# Shaping a minibinder against a hydrogenase maturation protease

Target, a hydrogenase maturation protease from Sulfolobaceae: MAIKIIGMGNRLYGDDAIGSLVASCIGGLDAEANGFQALAFIEKGDIVFFIDAMIMDEEFNLFKINVEKAEETEISDPHRLSPIQVVSLAKKAGNVPKEAYILAIKPERIDWPGVSNEAIERVKKLFQKYNDFLASYGIIINIDELLKCVKEKSNTPWI

Starting minibinder, 86 residues: MEEILEAAKAFLRELFKETTDIKEILGRTRDLMQKLKKIGAKLPGEEREEFIEVYEEIENDFSDRFFRLLARLLGVKGAENLDDDD

The site centers on the target's F36, within a largely nonpolar surface that includes L39, I75, P78 and L89. Target N34, H79 and K92 add polar groups, while L12, E32 and the terminal W158 and I159 form another patch. The binder meets the site mainly through helix 3, supported by helix 2 and a loop near its C terminus.

All structures and binding effects here are computed, with a model's rating of the interface standing in for measurement. Each round mutates the parent sequence, meaning the best binder up to that point.

## Helix 3 and the surface around target F36

Binder S63 hydrogen-bonds to target N34 and rests against F36. What does S63->M do?

The modelled interface improves, and M63 enters the parent sequence. Methionine gives up the hydrogen bond but lies against target N34, F36 and H79. Its longer, flexible side chain probably fills space that serine leaves open.

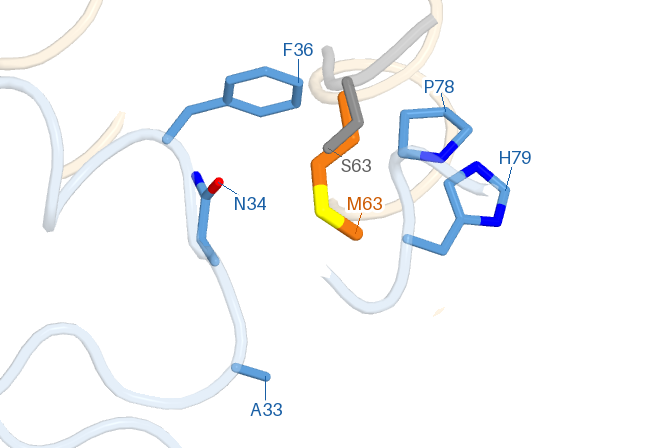
S63->M near target A33, N34, F36, P78 and H79, with the old side chain gray, the new one orange and target residues blue. Dashes in these pictures mark polar contacts in a single prediction; some don't hold up in repeat predictions, and the text doesn't count them.

Binder F67 contacts target F36, I75 and P78. How does F67->V fare?

The rank is essentially unchanged, so the parent keeps F67. Valine still reaches target F36 and I75, though not P78, suggesting that a smaller hydrophobic group can serve here.

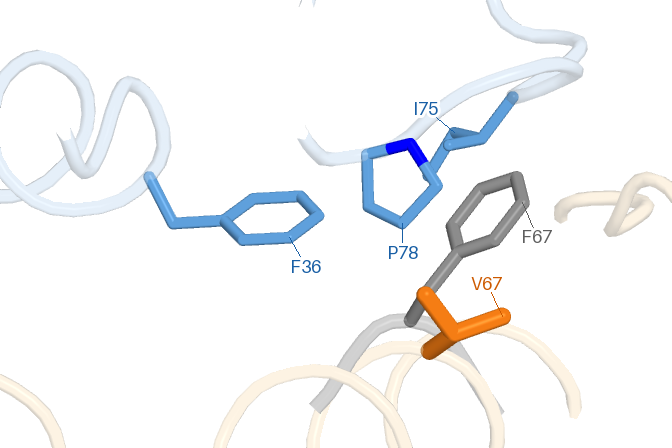
F67->V with target F36, I75 and P78.

Binder Y55 touches target I159, while binder L74 meets target K92 and A93. What follows from Y55->M/L74->E?

The design ranks far lower and is dropped. No reliable bound arrangement emerges. Losing an aromatic ring or putting a charge into a nonpolar contact could be responsible, but the pair cannot be separated.

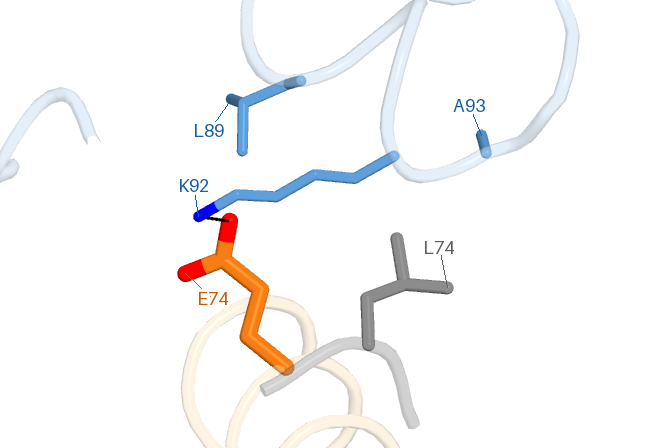
L74->E with target L89, K92 and A93.

Binder F66 sits against target F36. What is the effect of F66->W?

It is predicted to impair binding severely, and F66 stays. The model cannot place the binder with confidence, perhaps because the larger indole ring does not fit beside target F36.

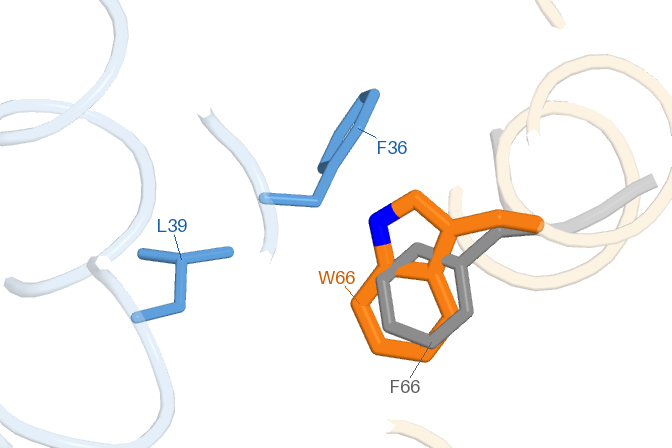
F66->W with target F36 and L39.

Binder F62 leans on target N34. What happens with F62->K?

The modelled interaction gets weaker, leaving the parent as it is. Lysine only grazes target N34, and binder L26 loses its contact with target F36 and its backbone hydrogen bond to target Q37. The flat ring may support the interface better than a mobile, charged chain.

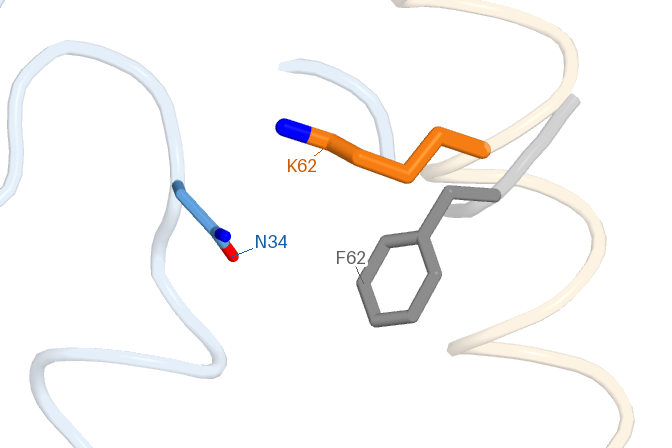
F62->K with target N34.

## The binder's loop and the neighboring helix contacts

Binder F67 covers target F36, I75 and P78, and V76 in the binder's loop touches target L89. Where does F67->N/V76->L rank?

It falls far below the parent and is discarded. N67 contacts target F36 and P78 but loses I75, while L76 shifts to target K92. Since valine is tolerated at 67, polarity is a likelier problem there than size, although the loop mutation may also contribute.

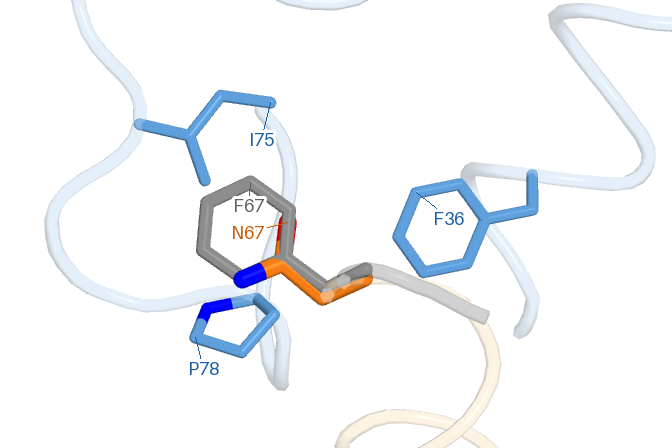
F67->N with target F36, I75 and P78.

Binder A41 only brushes target I159, as binder G78 does target E74 and I75. What comes of A41->F/G78->M?

The modelled interface deteriorates sharply, and neither mutation is kept. Both new side chains make only marginal contact, and binder K77 loses its packing against target E74. The added bulk may disturb the loop or helix 2 for little return.

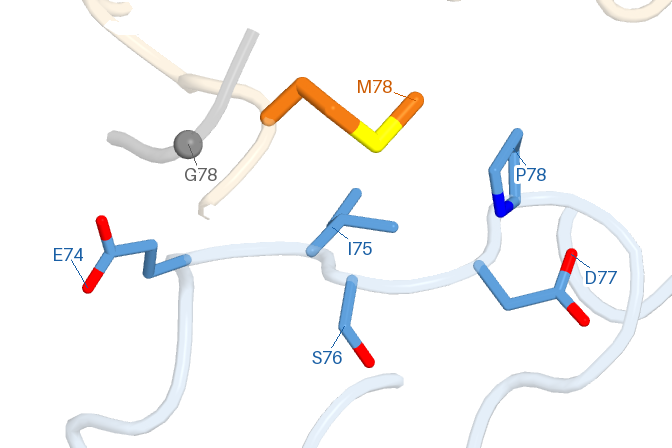
G78->M with target E74, I75, S76, D77 and P78.

Binder G40 scarcely reaches target I159, and binder K77 lies along target E74. How does G40->V/K77->H compare?

This pair is far inferior by the score and is set aside. V40 meets target W158, and H77 forms a backbone-to-backbone hydrogen bond with target I75. However, binder R48 and F51 lose target I159. Valine may displace the target's tail, though its effect is not isolated.

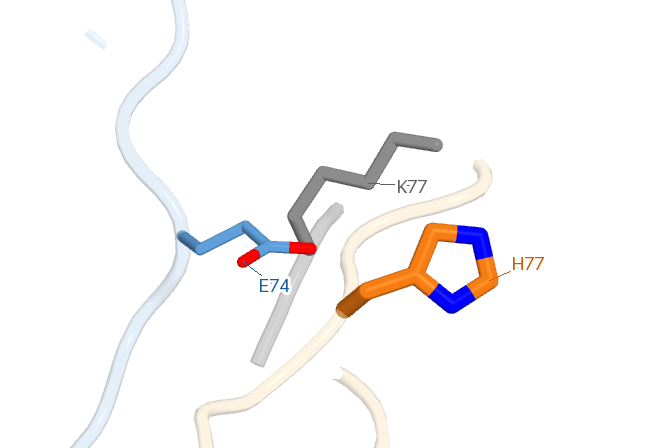
K77->H with target E74.

## Target H79 and the C-terminal tail

Binder D64 hydrogen-bonds to target H79. What does D64->N change?

The design ranks lower, so D64 remains. Asparagine makes no consistent target contact, and binder E56 loses its hydrogen bond to target Y13. The negatively charged carboxylate is plausibly a better partner for histidine than a neutral amide of similar size.

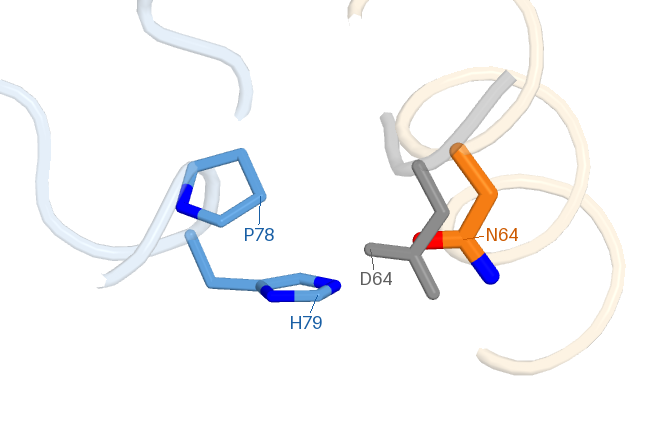
D64->N with target P78 and H79.

Binder R48 rests on target I159. How does the model respond to R48->M?

The ranking stays about level, and the parent retains R48. Methionine contacts target W158, as binder A41, F51 and I52 now do, while binder L26 loses target Q37. These gains and losses may offset each other.

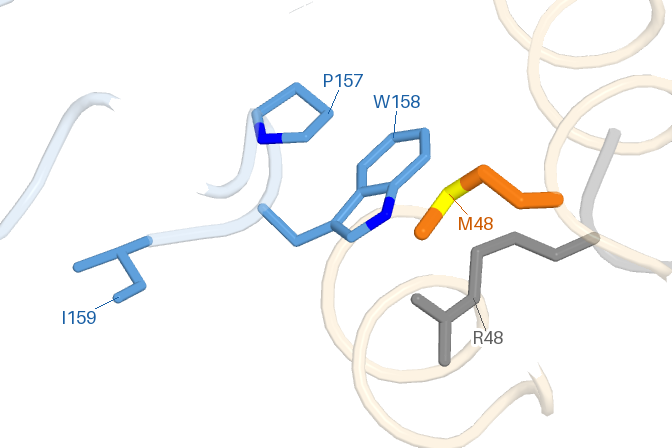
R48->M with target P157, W158 and I159.

Binder G40 makes only glancing contact with target I159. What results from G40->K?

Predicted binding is greatly impaired, and glycine stays. With no dependable model of the complex, the new contacts are unknown. There may be too little room for a side chain beside the target's tail.

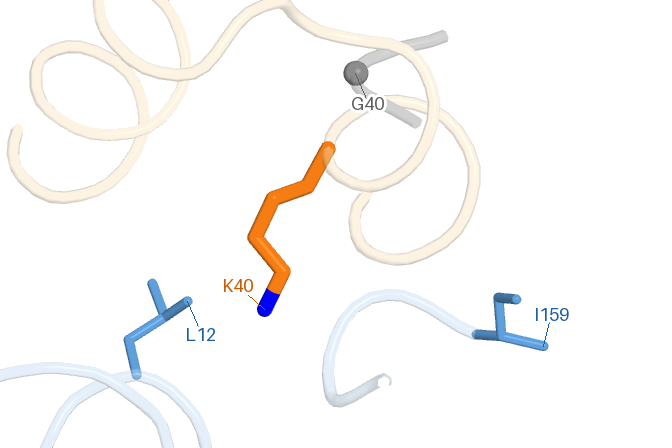
G40->K with target L12 and I159.

Binder M63 spans target N34, F36 and H79. Where does M63->A leave the design?

It is inferior by the score, so M63 is retained. Alanine still touches target F36 and H79 but misses N34. Together with the serine comparison, this suggests that the position benefits from methionine's reach.

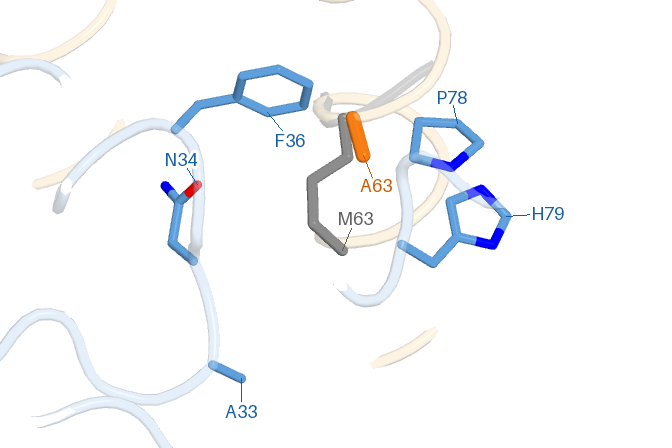
M63->A with target A33, N34, F36, P78 and H79.

Binder K37 forms a salt bridge with target E32 and lies against W158 and I159. What does K37->Y bring?

The modelled interaction gets much weaker, and the mutation is rejected. The binder's placement becomes uncertain. Tyrosine cannot supply the positive charge that pairs with target E32, and its ring may also crowd the tail.

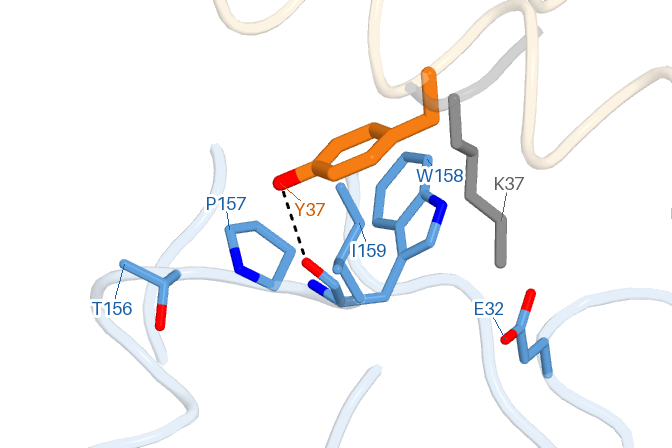
K37->Y with target E32, T156, P157, W158 and I159.

Binder G40 sits at the fringe of target I159, while binder L74 contacts target K92 and A93. How does G40->M/L74->Q perform?

It ranks much lower and is not carried forward. No trustworthy complex is predicted. Every variant replacing G40 fares badly, which is consistent with crowding there, but the polar glutamine at 74 could add to the loss.

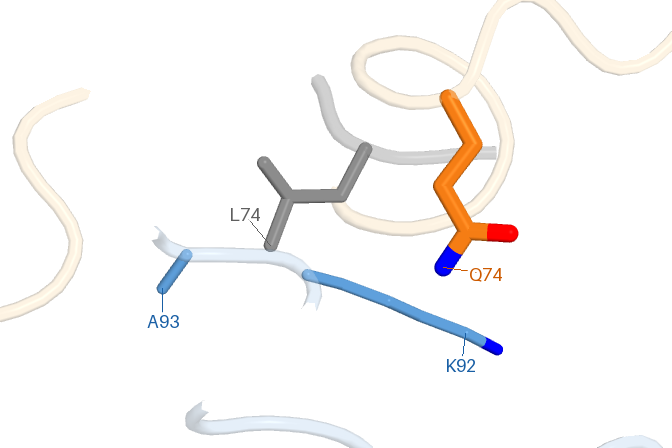
L74->Q with target K92 and A93.

## Along the contact face of helix 3

Binder F66 and F67 both touch target F36, and F67 also reaches target I75 and P78. What is the outcome of F66->M/F67->L?

The modelled interface deteriorates, so the parent is unchanged. M66 still meets target F36, but L67 contacts only target I75 and P78, and binder D64 loses its hydrogen bond to target H79. Removing both rings may leave target F36 less well covered.

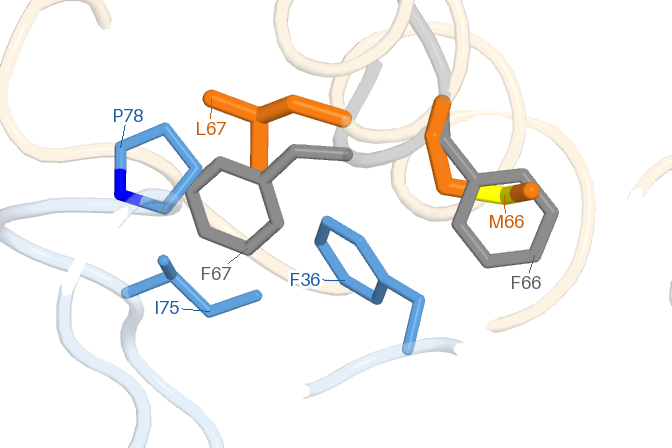
F66->M/F67->L with target F36, I75 and P78.

Binder N60 lies against target H79. What happens with N60->Y?

It is predicted to improve binding, and Y60 joins the parent sequence. Tyrosine keeps the same partner, probably offering the histidine ring a broader surface. Binder Y55 also regains target W158, and binder E59 regains target N34.

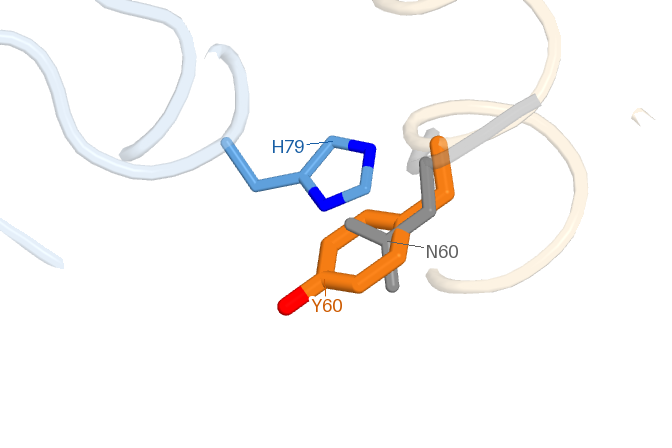
N60->Y with target H79.

Binder F67 contacts target F36, I75 and P78, while binder L74 touches target K92 and A93. How does F67->L/L74->Y fare?

The pair ranks higher, and both mutations are kept. L67 holds target I75 and P78, and Y74 holds target K92 and A93. Binder M63 gains target P78, and binder V76 gains target I75. Leucine may let its neighbors settle closer while tyrosine covers more of the lysine chain, but neither can be credited alone.

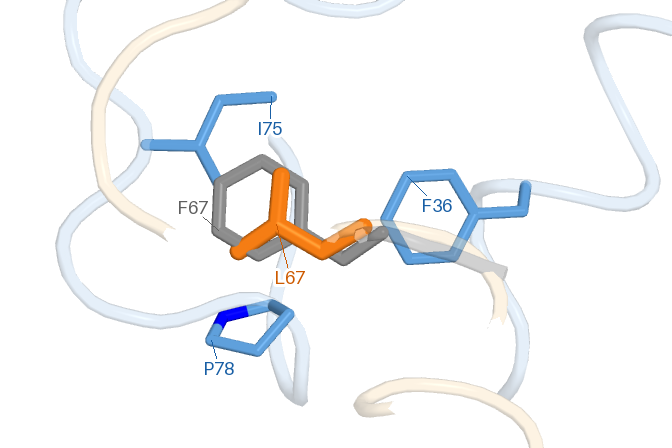
F67->L with target F36, I75 and P78.

## The interface as a whole

The best design carries N60->Y/S63->M/F67->L/L74->Y. It ranks far above the starting binder, and its interface is confidently predicted.

Final sequence: MEEILEAAKAFLRELFKETTDIKEILGRTRDLMQKLKKIGAKLPGEEREEFIEVYEEIEYDFMDRFLRLLARLYGVKGAENLDDDD

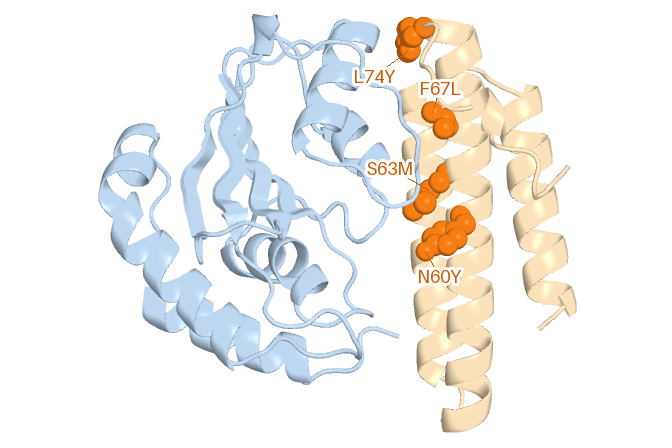
The final complex, with the target pale blue, the binder pale orange and side chains that differ from the start as orange spheres.

The predictions favor a largely hydrophobic face on helix 3. Binder M63, F66 and L70, with L26 from helix 2, gather around target F36, and binder F62 covers target N34. Position 63 prefers a long, flexible side chain, whereas 67 accepts smaller nonpolar residues against target I75 and P78. Tyrosine is favored at 60 beside target H79 and, in combination with L67, at 74 beside target K92 and A93.

They also favor keeping binder K37 positive opposite target E32, binder D64 negative opposite target H79, and glycine at 40 beside the target's tail. Mutations to avoid on this evidence include tryptophan at 66, lysine at 40 or 62, and alanine at 63. Asparagine at 67, glutamate or glutamine at 74, and added bulk at 41 or 78 also look unfavorable, though each appears only in a paired mutation.